# Redesigning a minibinder against adenylate kinase

The target is adenylate kinase from Chloroflexota: MVDHIYLFMGIQGSGKGTQAERLSKALSIPHISTGDIFREVINQNSPLGEELRAILNRGDLVPDELTSRMVRERLSRPDAAKGFILDGYPRTQGQVEHLDQMLAEMGRSIRAVFFFDLPEEETVARLEPRRVCTKDSSHIYHLVNKPPKQDMVCDIDGAPLKQRDDDKPEAIRKRVAEYKRETLPLLDHYRQKDLVRRIDAMQSIDAVTEEVLKIANA

The starting binder has 88 residues: EDEDEDEDEDEDEDLSLDERFRRLRRRFLKFRKHFIERSIEFQENYASPEDQTEEDLAYVRAYKRLRRRYKRLRKRYLKRKKEYEESQ

The predicted pose of the binder on its target:
Amino acid sequence: MVDHIYLFMGIQGSGKGTQAERLSKALSIPHISTGDIFREVINQNSPLGEELRAILNRGDLVPDELTSRMVRERLSRPDAAKGFILDGYPRTQGQVEHLDQMLAEMGRSIRAVFFFDLPEEETVARLEPRRVCTKDSSHIYHLVNKPPKQDMVCDIDGAPLKQRDDDKPEAIRKRVAEYKRETLPLLDHYRQKDLVRRIDAMQSIDAVTEEVLKIANA
Amino acid sequence: EDEDEDEDEDEDEDLSLDERFRRLRRRFLKFRKHFIERSIEFQENYASPEDQTEEDLAYVRAYKRLRRRYKRLRKRYLKRKKEYEESQ
Repeated sequence: MVDHIYLFMGIQGSGKGTQAERLSKALSIPHISTGDIFREVINQNSPLGEELRAILNRGDLVPDELTSRMVRERLSRPDAAKGFILDGYPRTQGQVEHLDQMLAEMGRSIRAVFFFDLPEEETVARLEPRRVCTKDSSHIYHLVNKPPKQDMVCDIDGAPLKQRDDDKPEAIRKRVAEYKRETLPLLDHYRQKDLVRRIDAMQSIDAVTEEVLKIANA
Repeated sequence: EDEDEDEDEDEDEDLSLDERFRRLRRRFLKFRKHFIERSIEFQENYASPEDQTEEDLAYVRAYKRLRRRYKRLRKRYLKRKKEYEESQ
């Protein structure tokens, strides 16, 4: 029986989240992101929830050890028994080591690491046109692909739209540089095990999906 | 940008402790929701605290200031509620 364990790696804007959701549906395995884990855990009446709340309420970053404990708990649930897609974890060398140990203890192994490769200039082009509602940041627009009906006005609540500071080109380039410095080298760990499958993220969403499914079903 | 809610505190000298607590709690819980989500997004995109911008740090400071105001007013509210219940 195939254990469908995949890591999805790629910079924000590469389309990896969309592809993770599509593969999750195709294989009936959970798409597990660290952000969603944090959002769930922050609301739990549990020791993990108390610990996470204390850290985030101070404005601190979550240490690798705590992140890895939350990931371990999530991967231990019955819905992950046939596989899962990890998105946004690992992001540090410490997390790589924790994941290796965690999977070894479970008797499980990674089937493939999908790397969604997107050039810096395309990252800028995809993120810079984003606009968000000043009243509710979940109301997201894109000046090219999902424009508001009325310029810089939210369709839902009529509030003004704005560009987030982290979507300005300078901030995006800083984020790309730090991704290249800190996260991208983690691929070398998985390349040494012949696990990495590079996906050209310049392709259409559907072409990327077709390639991912072909690899996952091989 | 919750500018309107901050100004309400300056004009609320005649409001009861209960009303002041409800207003501050509503403002604090709204701000905390956004603060936590922004904090999670930062950790999804960055691995190091040195990547925080001055805007990120100012946002943390604003959150901590509002949280402190909320905790002080909550303490007063709970003290008054306890005193009323003991007088029953």

The binder's second helix lies against a largely hydrophobic patch formed by target F38, L56, L61 and V62, with target R39, R91 and R164 nearby. The following loop and third helix reach a charged stretch that includes target D165, R175, E178 and E182.

All structures and binding outcomes here are computed, not measured. Each trial modifies the best design so far, called the parent sequence.

## 1. Positions 41, 49 and 52

Binder E41 forms a salt bridge with target R164, P49 rests on target L61, and Q52 grazes target G59. How do E to K at position 41, P to T at 49 and Q to T at 52 affect binding?

The variant probably underperforms the parent sequence and is dropped. It cannot be placed reliably, though lysine facing target R164 plausibly turns attraction into repulsion.

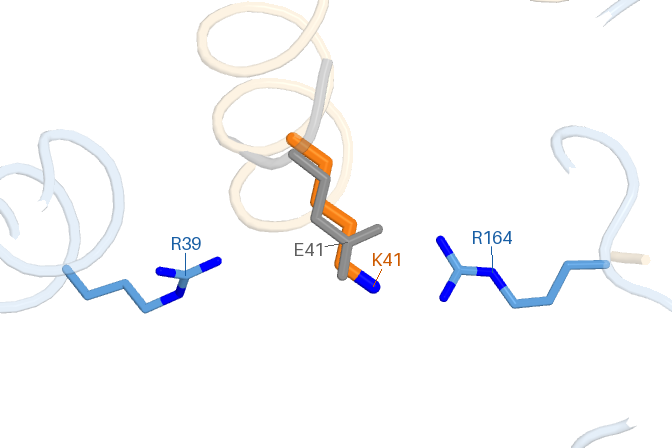
E to K at position 41, with the old side chain gray, the new one orange, and target R39 and R164 blue. Each close-up shows one of several predicted models, with close polar atoms joined by dashes; only those that persist from model to model count as bonds in the text.

## 2. Position 35

Binder F35 only brushes target L56 and G59. Would F to T at position 35 make the binder better?

Probably not; binding looks unchanged, so F35 stays. Threonine finds no steady partner, suggesting the ring contributes little at this stage.

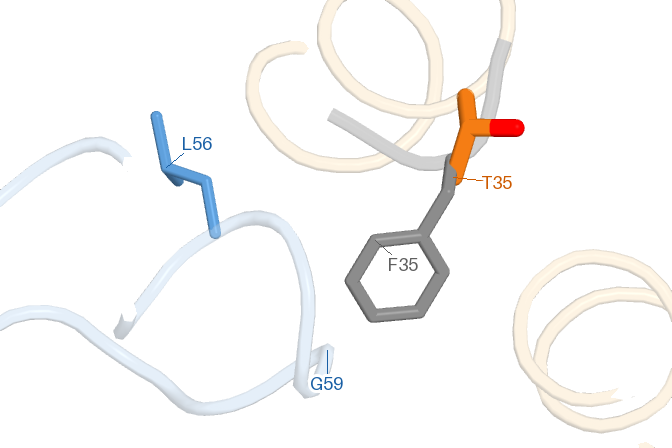
F to T at position 35, beside target L56 and G59.

## 3. Positions 46 and 51

Binder Y46 hydrogen-bonds to target R175, while D51 pairs with target R181 near the acidic E178 and E182. Is there any benefit from Y to H at position 46 and D to Q at 51?

Neither benefit nor harm is predicted, and neither change is kept. H46 still touches target R175, without the hydrogen bond. Q51 sheds both repulsion and a salt bridge, so the effects may cancel.

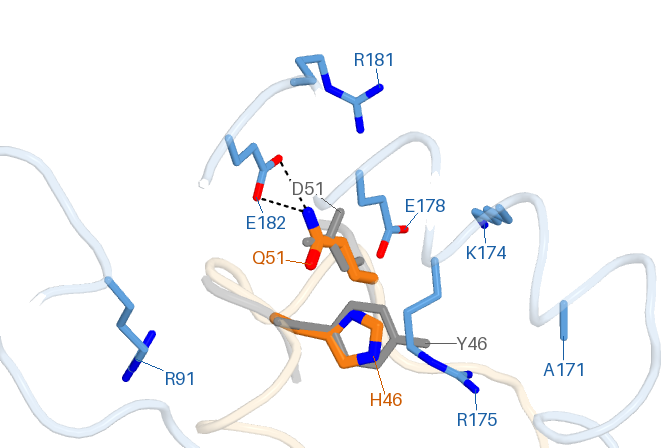
Y to H at position 46 and D to Q at 51, near target R175, E178, R181 and E182.

## 4. Positions 48 and 56

Binder S48 skims target L61 and E182, and D56 has no stable contact. Would S to Y at position 48 with D to E at 56 outcompete the parent sequence?

Yes, by a wide predicted margin, and both changes carry forward. Y48 lies against target E182, and binder K64 gains a salt bridge with target D60. Added contact may outweigh E56's approach to the like-charged target D166, but neither change can be credited alone.

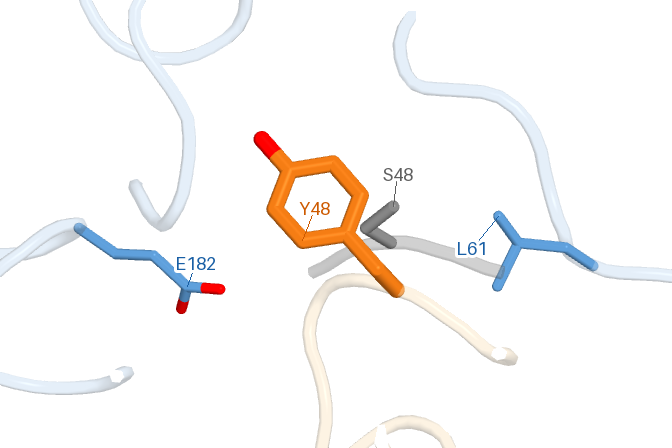
S to Y at position 48, with target L61 and E182.

## 5. Positions 51 and 55

Binder D51 sits near target E178 and E182, and E55 against target D165. Should D to E at position 51 and E to Y at 55 weaken binding?

Yes, weaker binding is predicted, so both are discarded. Y55 meets target D165 and D166, E51 presses against both target glutamates, and binder Y48 loses target E182. Crowding like charges could contribute, as could the tyrosine.

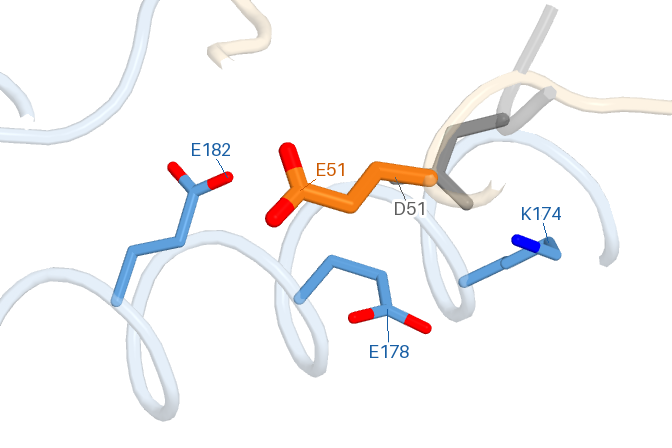
D to E at position 51, among target K174, E178 and E182.

## 6. Positions 32 and 67

Binder R32 grazes target N57, while R67 hydrogen-bonds to that residue's backbone and leans on target R58. What does R to L at both positions 32 and 67 do?

It probably leaves the binder far behind the parent sequence, which stays. L67 touches target G59 and the binder shifts. Leucine's side chain cannot donate the hydrogen bond, which may have steadied the arrangement.

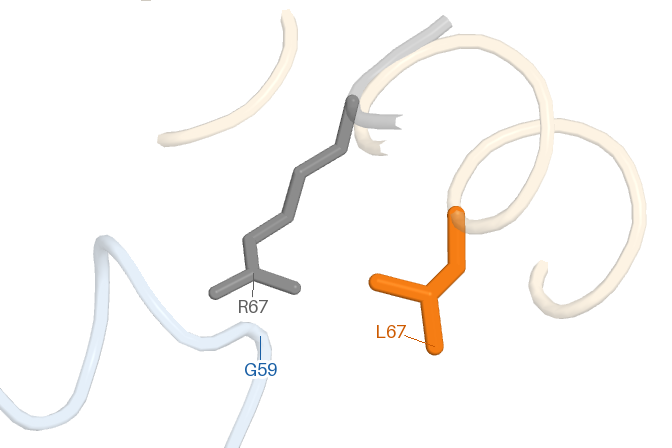
R to L at position 67 near target G59, with the old binder overlaid on the new pose.

## 7. Positions 37, 39 and 43

Binder E37 pairs with target R39, S39 skims target L56, and Q43 touches target L61 and hydrogen-bonds to the V62 backbone. Would E to W at position 37, S to I at 39 and Q to L at 43 improve things?

Probably not; the variant looks far worse and is dropped. No dependable placement emerges. Losing glutamine's hydrogen bond is one possible cause, and added bulk another.

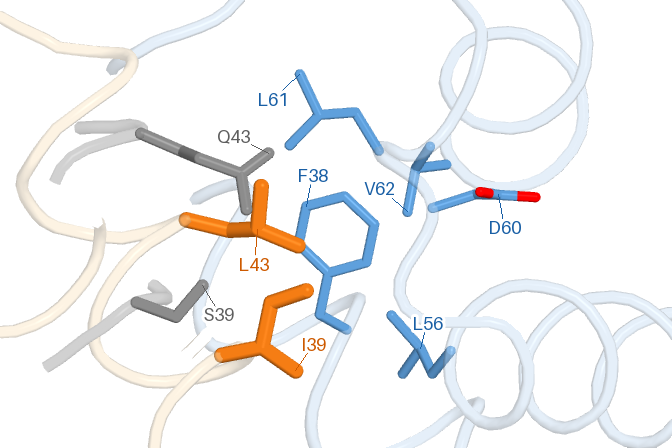
Q to L at position 43 and S to I at 39, with target F38, L56, L61 and V62.

## 8. Positions 39, 46 and 50

Binder Y46 rests on target R175, while S39 and E50 lightly touch target L56 and K174, respectively. Is anything gained from S to T at position 39, Y to R at 46 and E to D at 50?

No, the set is a large predicted liability and is rejected. The complex is too uncertain to show contacts, but R46 might repel target R175.

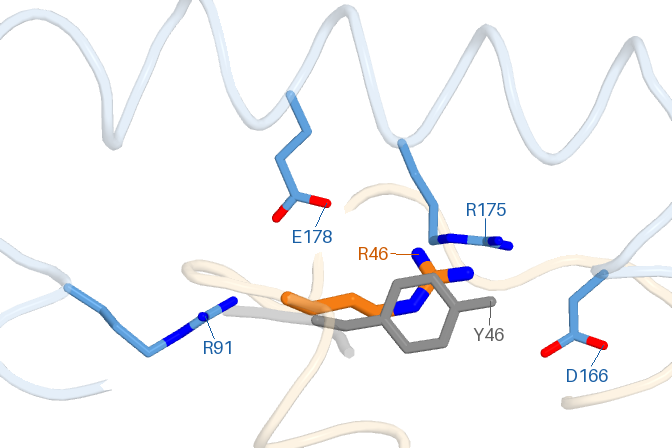
Y to R at position 46, near target R91, R175 and E178.

## 9. Positions 44 and 51

Binder E44 touches target G35 and forms a salt bridge with target R39; D51 lies against target E178. Would E to D at position 44 with D to E at 51 beat the parent sequence?

No, it is expected to lose, so neither is kept. D44 hydrogen-bonds to the target G35 backbone but loses the salt bridge, perhaps because it is shorter. E51 has no lasting contact.

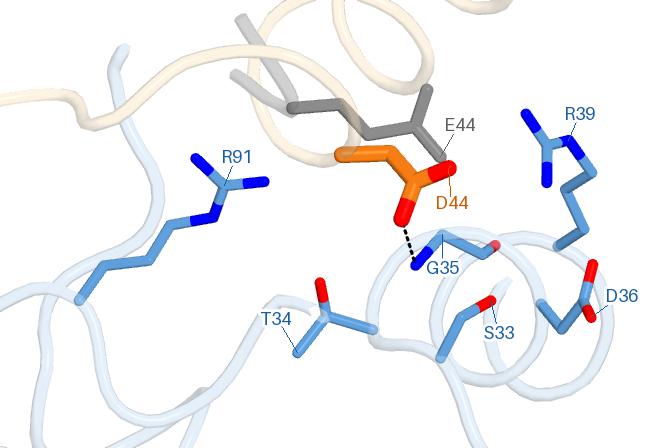
E to D at position 44, with target G35, R39 and R91.

## 10. Positions 37, 50 and 51

Binder E37 pairs with target R39, E50 brushes target K174, and D51 faces target E178 and E182. Should E to A at position 37, E to S at 50 and D to R at 51 hurt binding?

No, predicted binding is about the same, and the parent sequence stands. None of the new residues holds a contact. Relief from repulsion may offset the lost salt bridge, or these positions may matter little.

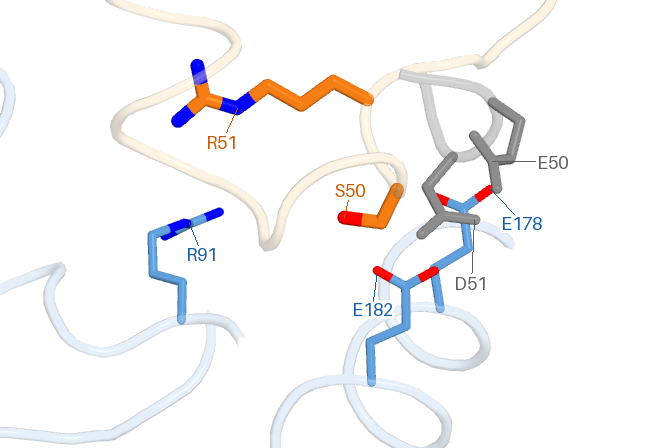
D to R at position 51 and E to S at 50 with target R91, E178 and E182, the old binder overlaid on the new pose.

## 11. Position 55

Binder E55 rests against the like-charged target D165. How does E to Y at position 55 fare alone?

It probably underperforms the parent sequence and is set aside. Y55 removes the charge conflict and touches target D165 and D166, so the contacts do not explain the loss.

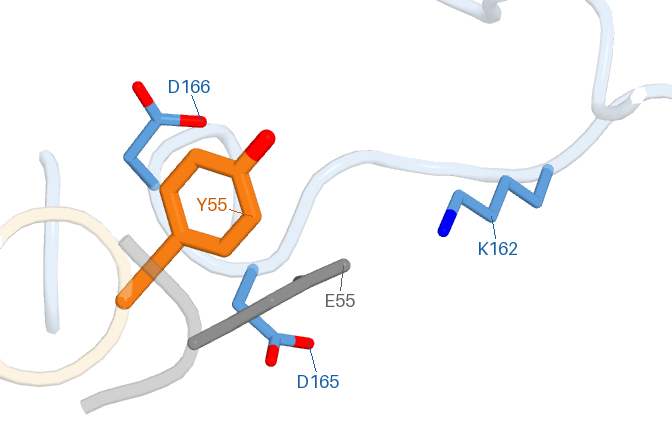
E to Y at position 55, beside target K162, D165 and D166.

## 12. Positions 49, 52 and 55

Binder P49 touches target L61, Q52 has no steady partner, and E55 adjoins target D165. Would P to K at position 49, Q to Y at 52 and E to Y at 55 make a better binder?

Probably, yes, and all three carry forward. K49 forms a salt bridge with target D60. Y52 covers target L61 and hydrogen-bonds to the G59 backbone, while Y55 meets target D165 and A171. Since Y55 alone looks harmful, its companions likely supply the gain or alter its fit.

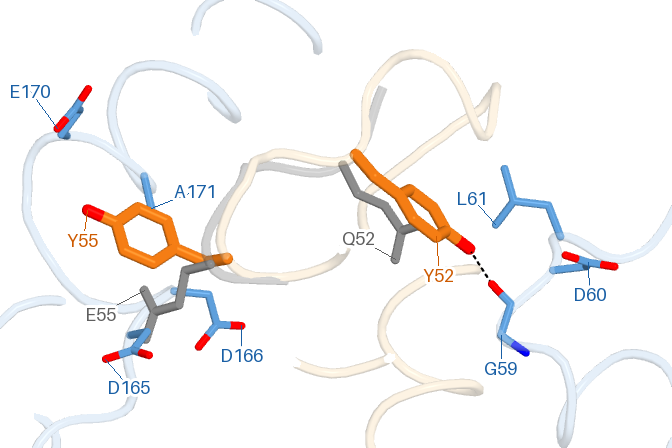
E to Y at position 55 and Q to Y at 52 with target G59, L61, D165 and A171, the old binder overlaid on the new pose.

## 13. Position 42

Binder F42 just reaches target G59 and L61. Does F to Y at position 42 bring any benefit?

Yes, a predicted benefit, and it joins the parent sequence. Y42's contacts remain faint and do not explain it. The effect may be indirect, since binder H34 now meets target D136 and binder F35 meets target R58.

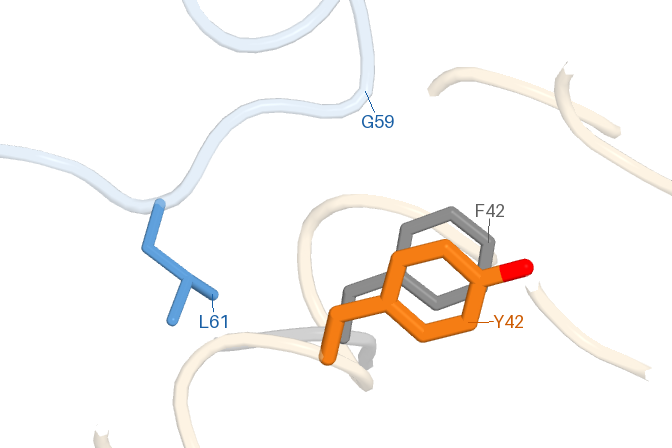
F to Y at position 42, near target G59 and L61.

## 14. Positions 43 and 44

Binder Q43 nestles among target F38, L56 and L61, hydrogen-bonding to the target backbone at D60 and V62. Binder E44's backbone bonds to target R91. Would Q to E at position 43 with E to K at 44 outcompete the parent sequence?

No, it is predicted to lose badly and is dropped. Its placement is unreliable. Glutamate cannot donate hydrogen bonds as glutamine does, and lysine may be repelled by nearby target arginines.

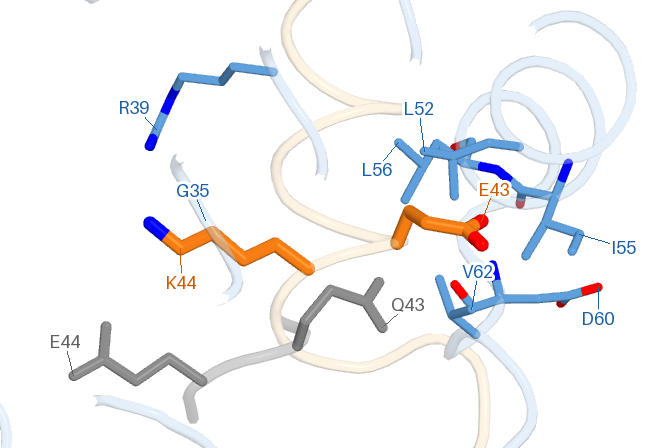
Q to E at position 43 and E to K at 44 with target R39, L56, D60 and V62, the variant overlaid on the earlier pose.

## 15. Positions 45, 49 and 64

Binder N45 contacts target R91 and R175, K49 pairs with target D60, and K64 hydrogen-bonds to the target R58 backbone. Should N to Q at position 45, K to W at 49 and K to E at 64 weaken binding?

Yes, modelled binding is far worse, and none is kept. W49 lies on target D60 and L61 without a salt bridge, while Q45 and E64 scarcely reach the target. The lost polar contacts plausibly add up.

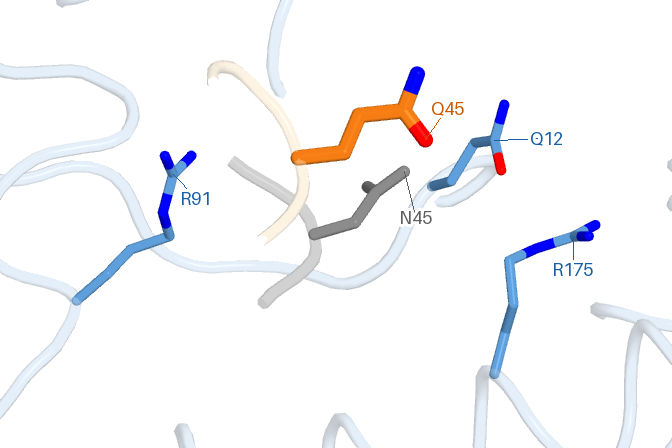
N to Q at position 45, with target Q12, R91 and R175.

## What this target wants

The best design, from trial 13, is predicted to bind far better than the start: EDEDEDEDEDEDEDLSLDERFRRLRRRFLKFRKHFIERSIEYQENYAYKEDYTEYELAYVRAYKRLRRRYKRLRKRYLKRKKEYEESQ

It carries Y42, Y48, K49, Y52, Y55 and E56.

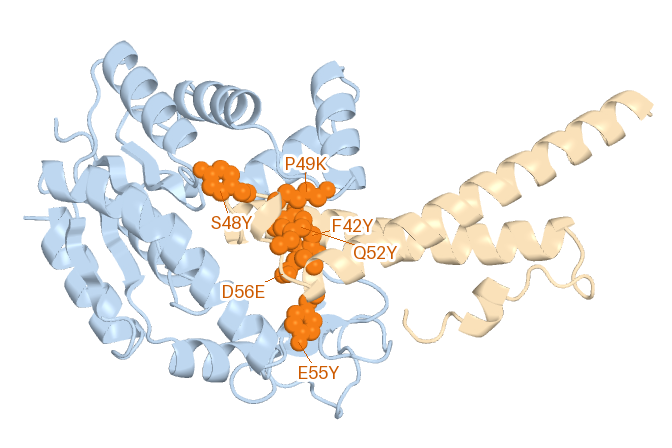
The final complex, with the target pale blue, the binder pale orange, and side chains that differ from the start as orange spheres.

The predictions favor a helix that sets hydrophobic I40 against target F38 and L56, with a neutral amide at position 43 bonding to the target backbone. They also favor keeping glutamates at 41 and 44 near target arginines, and long, positive side chains at 49, 64 and 67 along target N57 to D60.

Tyrosine is favored at 42, the only gain traced to a single change. Tyrosines at 48 and 52 add contact within improved combinations, whereas tyrosine at 55 looks unfavorable alone. Binder positions 35, 37, 50 and 51 appear more forgiving where tested.

Judging from grouped changes, the predictions discourage positive charges at 41, 44 or 46, a shorter side chain at 44, and the loss of hydrogen-bond donors at 43, 64 or 67.